# Fitting a nanobody to the strands and loops of a viral PCNA

This site on proliferating cell nuclear antigen (PCNA) from Pithoviruses poses a mixed chemical problem. Valine-rich strands lie beside charged loops, so a binder must cover greasy surface while satisfying the polar groups it shields from water.

Target sequence: MEPVVSSFPLTHEIKDGTLHISCSSKGRRREELFIELVERAVYIRNKDNKTLLLCFVVSNKYDCATLKLFYREDRLLFTVQPSQRQDYRVLEFED

Starting nanobody: EVQLVESGGGLVQAGGSLRLSCVASGISSNFNAMAWYRQPPGNERDWVATIFDDVPLYADSVKGRFTVSRDNAKNTLYLQMNSLEPEDTATYYCWDYNSRIWGQGTLVTVSS

The predicted pose of the binder on its target:
Amino acid sequence: MEPVVSSFPLTHEIKDGTLHISCSSKGRRREELFIELVERAVYIRNKDNKTLLLCFVVSNKYDCATLKLFYREDRLLFTVQPSQRQDYRVLEFED
Amino acid sequence: EVQLVESGGGLVQAGGSLRLSCVASGISSNFNAMAWYRQPPGNERDWVATIFDDVPLYADSVKGRFTVSRDNAKNTLYLQMNSLEPEDTATYYCWDYNSRIWGQGTLVTVSS
Repeated sequence: MEPVVSSFPLTHEIKDGTLHISCSSKGRRREELFIELVERAVYIRNKDNKTLLLCFVVSNKYDCATLKLFYREDRLLFTVQPSQRQDYRVLEFED
Repeated sequence: EVQLVESGGGLVQAGGSLRLSCVASGISSNFNAMAWYRQPPGNERDWVATIFDDVPLYADSVKGRFTVSRDNAKNTLYLQMNSLEPEDTATYYCWDYNSRIWGQGTLVTVSS
């Protein structure tokens, strides 16, 4: 089962449960990119005209609230932690 | 063994609609991540739309006109194509991300 699927090829690997995703910046500097997360979908766009460069969807096995973005050379790097099951808590009544 | 069979292609006037189907089969296969690609005559295969579970993605050129969806009970991927343009003319291919298998394609021709 794939942890991430994309419009164009990207690379990924899982290290110690963390999903690492790497893709090309398409020759843009970080200031030239507009990158947005909507639910589990990441859209990488040219900032000036909003043209879509690449998009991908992360499996629901990962918590996209933990998604981090890095720029290295001409590459974009993302990390995403695995989803966690709800832990123990004492419930309180709502009014 | 995984097999993907596309259908629903044909000749349609510009502004018209078509719905493509891709039936997926294979014992113990998971078809939760699938895509549509298209290959215009004499060109490379271009990405059209992806669905991963219930999350769709679309190429800019088709967003708002095309809708990708699945029927999990039938293992069938759909592509509803509305407001078709001559530039949509292509062979449309179904792709399964998990098995990395292509379908055979279905031809869509949009005439002016």

All structures and outcomes here are model predictions, untested by experiment. Numbering runs sequentially along each chain, without an antibody scheme. Mutations are always in the binder, and target residues are marked as such. Each mutant is built on the running best, initially the starting nanobody.

## CDR2 and CDR3 against the strands

Problem: Binder F52 lies against target P3 to V5 and V57 to S59. Binder L57 covers target Y43, C55, F56 and V57, and R100 pairs with target E2. What do F52L, L57V and R100N do to the complex?

Solution: They are predicted to weaken it. Contacts with target P3 and F56 disappear, as do the salt bridge and binder N98's hydrogen bond to target E2. Any of these losses could contribute.

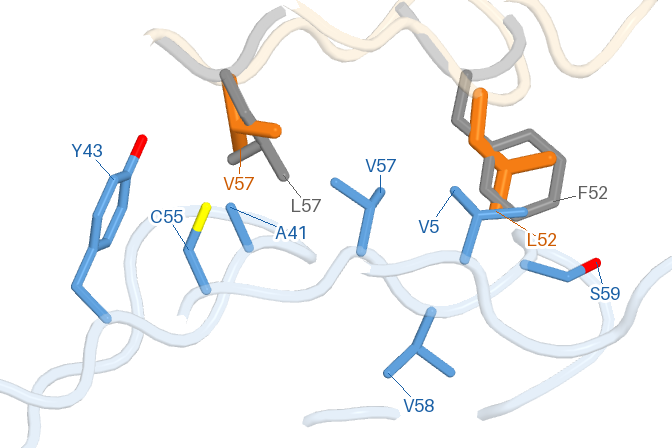
F52L and L57V near target V5, Y43 and V57, with old side chains gray, new ones orange and target residues blue. Throughout, dashed lines are the polar contacts of just the one model drawn; a bond that most other predictions lack is treated as absent in the text.

Problem: Binder D53 grazes target R40 and N60, and Y58 grazes target L52. Binder Y97 rests on target V5 and hydrogen-bonds to the backbone of target S6. Are D53Y, Y58M and Y97F a help, a hindrance or neither?

Solution: A large predicted hindrance, leaving no reliable pose. Phenylalanine lacks tyrosine's hydrogen-bonding hydroxyl, which is one possible cause.

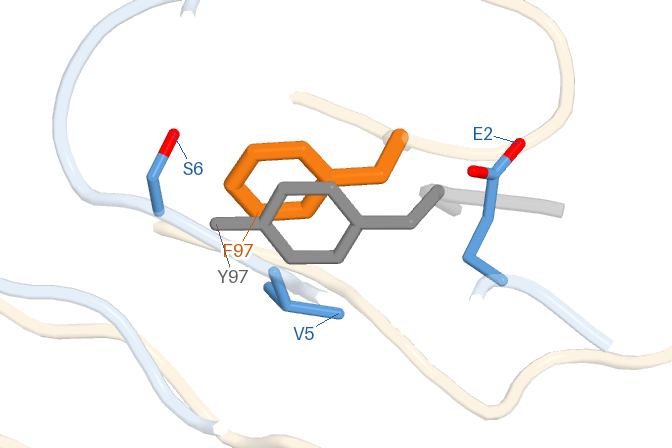
Y97F beside target E2, V5 and S6.

Problem: What is the likely effect of N30F, F52I and Y58N, at positions that meet target M1, the valine patch and, faintly, target L52?

Solution: Likely a large loss in binding, with placement uncertain. Branched isoleucine may fit the patch less well than a flat ring.

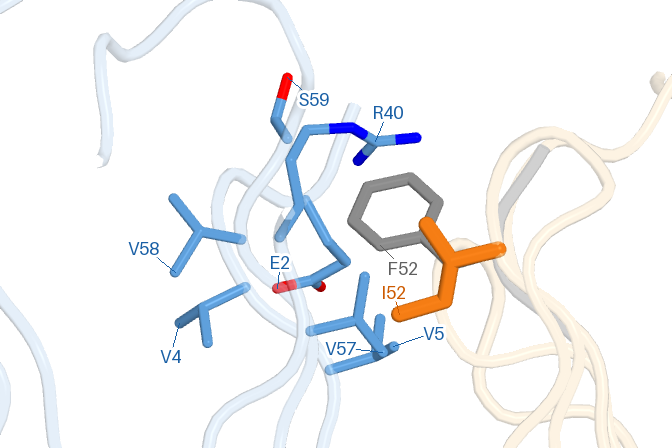
F52I, laid onto the earlier pose, near target V5 and V57.

Problem: F52Q and R100Y replace the ring on the valines and the partner of target E2. What happens to the complex?

Solution: It weakens greatly in the model, and no dependable pose emerges. Polar glutamine probably suits the valines poorly, and tyrosine cannot form a salt bridge.

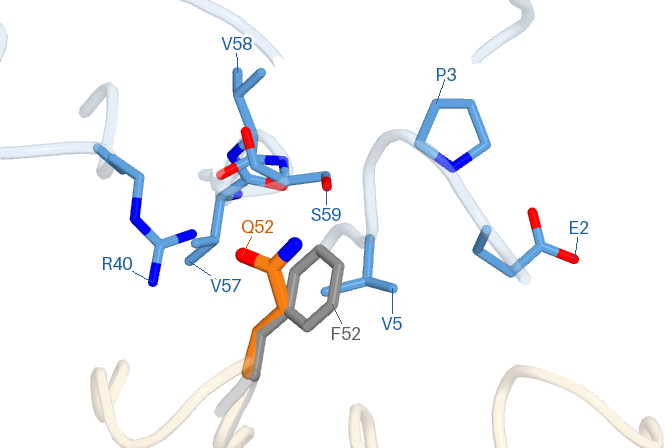
F52Q, laid onto the earlier pose, near target P3, V5 and V57.

Problem: Binder V55 and L57 both touch target V57, while Y97 holds target S6. What is the verdict on V55N, L57G and Y97F?

Solution: A severe predicted hindrance. The pose is unresolved, but removing two nonpolar side chains and a hydroxyl plausibly loosens both loops' grip.

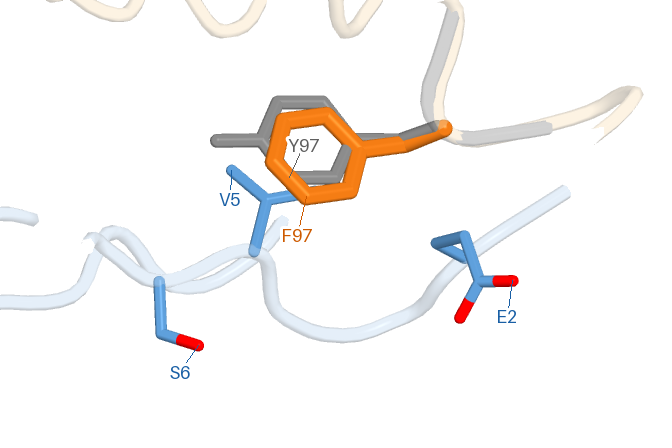
Y97F, laid onto the earlier pose, near target V5 and S6.

Problem: Binder F52 and Y97 share target V5. What should follow from F52W and Y97N?

Solution: Binding is expected to fall steeply, with no trustworthy pose. Tryptophan may be too bulky, and asparagine too short to replace tyrosine.

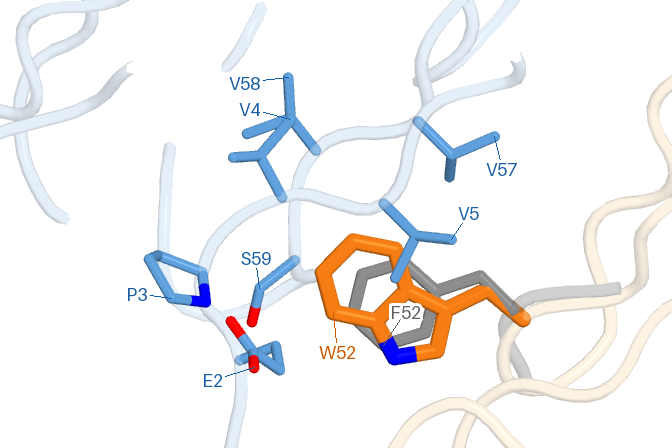
F52W among target V4, V5, V57 and V58.

Problem: N32P and Y58F alter residues that skim target M1 and L52, and Y97R alters the partner of target S6. How does the complex respond?

Solution: It is modelled as far weaker and cannot be placed confidently. Proline could distort CDR1, and arginine may cover target V5 poorly.

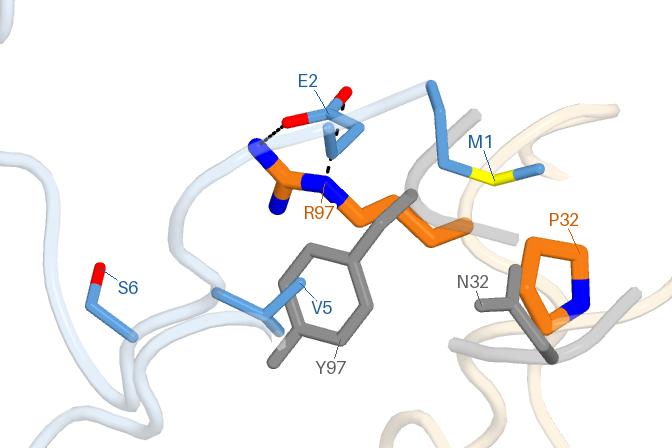
Y97R and N32P near target M1, V5 and S6.

## The target's N-terminus and the surface around its R40

Problem: Binder N30 touches target M1, and L57 spans target Y43 and C55 to V57. Do N30Q and L57V help, hinder or do neither?

Solution: They help predicted binding, and this mutant becomes the running best. Binder Q30 still touches target M1, while the valine keeps leucine's partners except target F56. These contacts do not explain the gain.

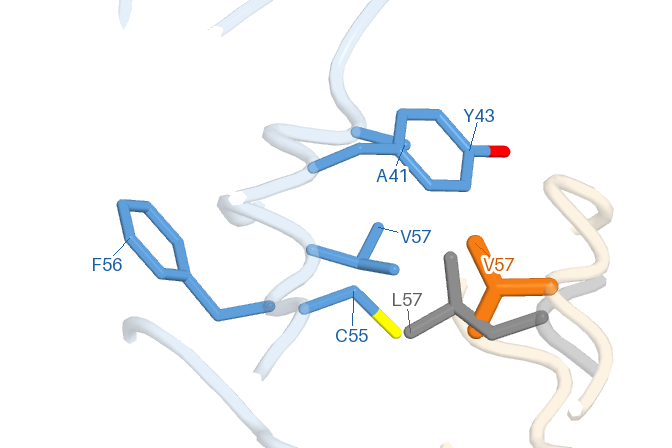
L57V against target Y43, C55, F56 and V57.

Problem: Binder Q30 meets target M1, A33 brushes target V5, and Y97 bonds to target S6. What is the likely effect of Q30N, A33N and Y97F?

Solution: Likely a large loss in binding, without a settled pose. The missing hydroxyl is again suspect, although binder N33 might also crowd target V5.

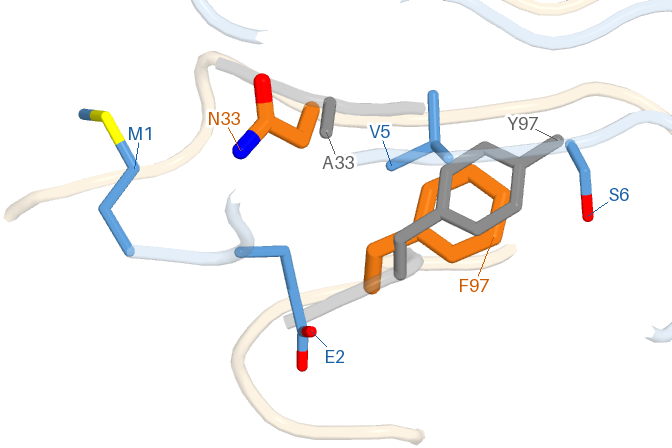
Y97F and A33N near target V5 and S6.

Problem: Binder F52 covers the valine patch, its backbone now bonding to target R40, and V55 touches target V57. What do F52L and V55R do to the complex?

Solution: They weaken it in the model. Leucine retains the packing, and arginine adds hydrogen bonds to target Y43 and the backbone of target V38. Binder T50 and D53 also gain contacts, but R100 loses its salt bridge to target E2. The additions may not repay that loss and the cost of desolvating arginine.

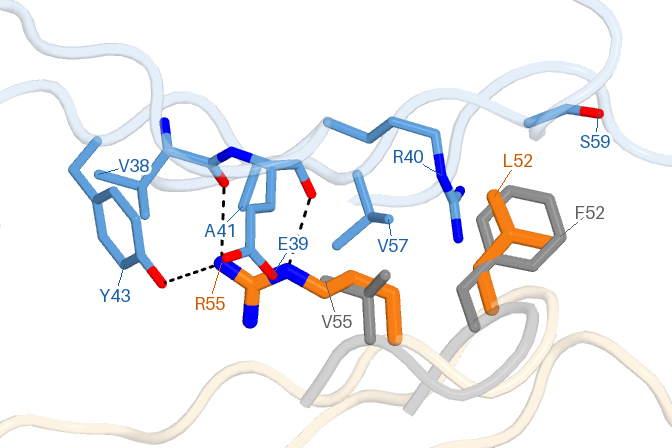
F52L and V55R near target V38, Y43 and V57.

Problem: Binder Q30 touches target M1, V55 touches target V57, and D53 now forms a salt bridge and a backbone hydrogen bond with target R40. What is the verdict on Q30N, D53E and V55L?

Solution: A predicted help, and all three enter the running best. Binder E53 keeps both links, while packing against and hydrogen-bonding to target S59 and N60, the latter at its backbone. Binder L55 lies against target E39 and R40. Longer reach at these positions may outweigh the contacts lost with target M1, Y43 and the backbones of target E2 and L52, though no mutation is isolated.

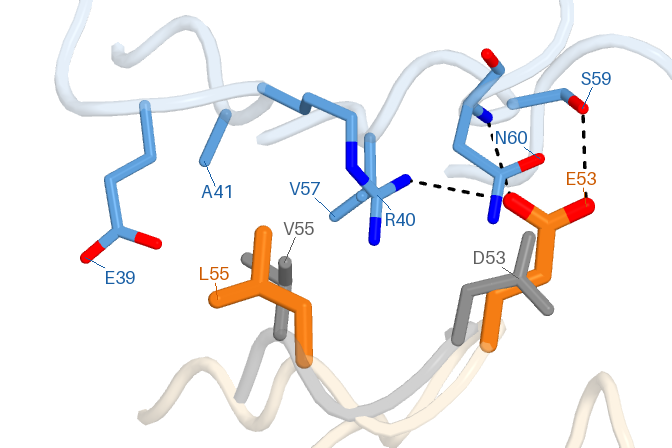
D53E and V55L near target E39, R40, S59 and N60.

## Across the site, from target R40 to target S6

Problem: Binder E53 pairs with target R40, V57 touches target C55 and V57, and Y97 engages target V5 and S6. What should follow from E53Q, V57L and Y97F?

Solution: A large loss in expected binding. Glutamine keeps hydrogen bonds but forfeits the salt bridge, and phenylalanine retains only target V5. Leucine's added contacts with target A41 and Y43 apparently cannot compensate.

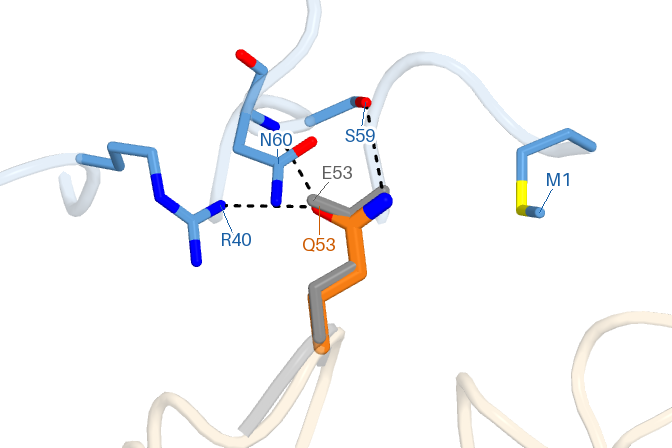
E53Q beside target R40, S59 and N60.

Problem: Binder L55 rests on target E39 and R40, V57 on target C55 and V57, and Y97 on target V5 and S6. What do L55N, V57P and Y97M do to the complex?

Solution: Its computed strength drops sharply, and its geometry is uncertain. Proline may strain CDR2, and methionine offers no hydroxyl.

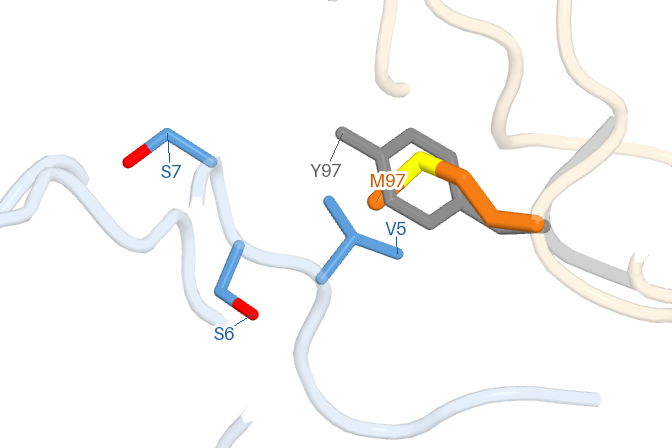
Y97M, laid onto the earlier pose, near target V5, S6 and S7.

Problem: Binder F52 covers the valines, L55 meets target E39 and R40, and N98 skims target M1 and E2. Do F52N, L55Y and N98Y help or hinder?

Solution: They greatly hinder predicted binding. Binder N52 gains a backbone bond to target R40 but loses target P3, V58 and S59. Binder Y55 touches target E39 and A41 and bonds to the backbone of target V38, while binder Y98 stays peripheral. Reduced coverage of the patch is a plausible cause.

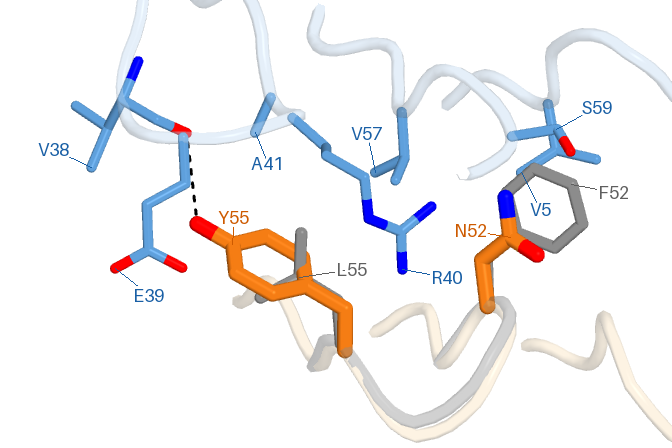
F52N and L55Y near target V5, V38, E39 and V57.

Problem: Binder N32 and N98 brush the target's N-terminus, and Y97 holds target S6. What is the likely effect of N32F, Y97F and N98D?

Solution: Likely a large loss in binding. Binder F32 gains packing against target M1, but F97 releases target S6, and D98 finds no steady partner. The lost hydrogen bond may matter, as may repulsion from target E2.

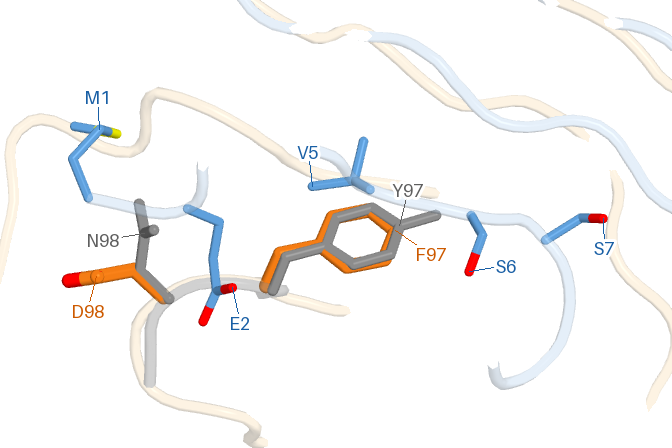
Y97F and N98D near target E2, V5 and S6.

Problem: L55K, V57L and Y97F change residues lying against target R40, C55 and S6, respectively. How does the complex respond?

Solution: It is predicted to be far weaker, with no clear pose. Besides the absent hydroxyl, lysine might be repelled by target R40.

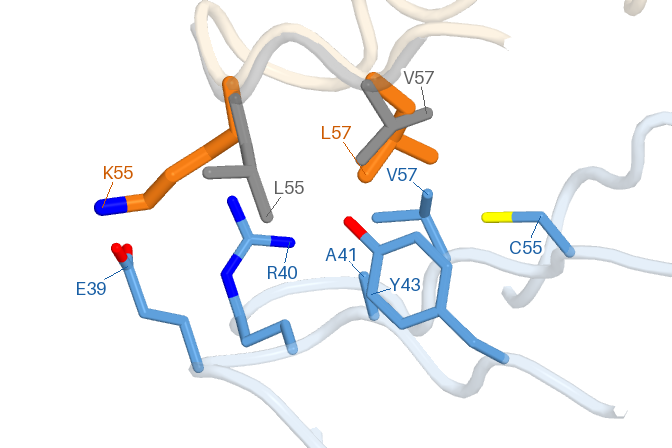
V57L and L55K, laid onto the earlier pose, near target E39, R40 and C55.

## The whole interface

The overall best carries D53E, V55L and L57V, and is predicted to bind far better than the start, with a confidently modelled interface.

Final sequence: EVQLVESGGGLVQAGGSLRLSCVASGISSNFNAMAWYRQPPGNERDWVATIFEDLPVYADSVKGRFTVSRDNAKNTLYLQMNSLEPEDTATYYCWDYNSRIWGQGTLVTVSS

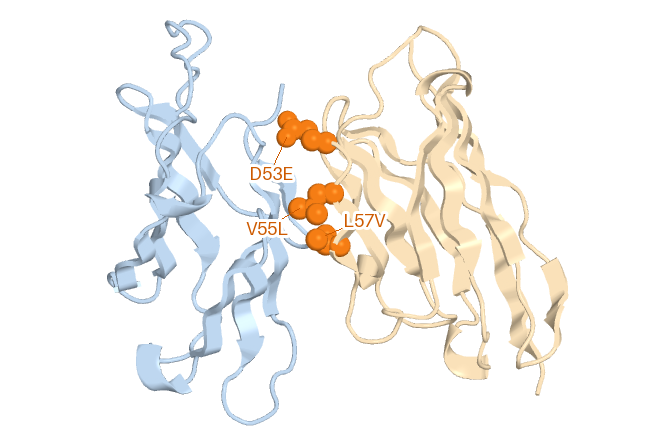
The final complex, with the target pale blue, the binder pale orange and side chains that differ from the start as orange spheres.

The predictions favor phenylalanine at binder position 52, over the target's valines, and tyrosine at 97, bonding to the backbone of target S6. In CDR2 they also favor a combination of glutamate at 53 for target R40, S59 and N60, leucine at 55 for target E39 and R40, and compact valine at 57 for target C55 and V57.

The unmutated framework contributes too. Binder Y37 bonds to the backbone of target S7, W47 covers target S7, L52 and C55, and D60 pairs with target R45.

The changes to avoid are replacements of binder F52 or Y97, even by another aromatic residue. Every mutant with such a change fares worse in the predictions, although each carries other mutations as well.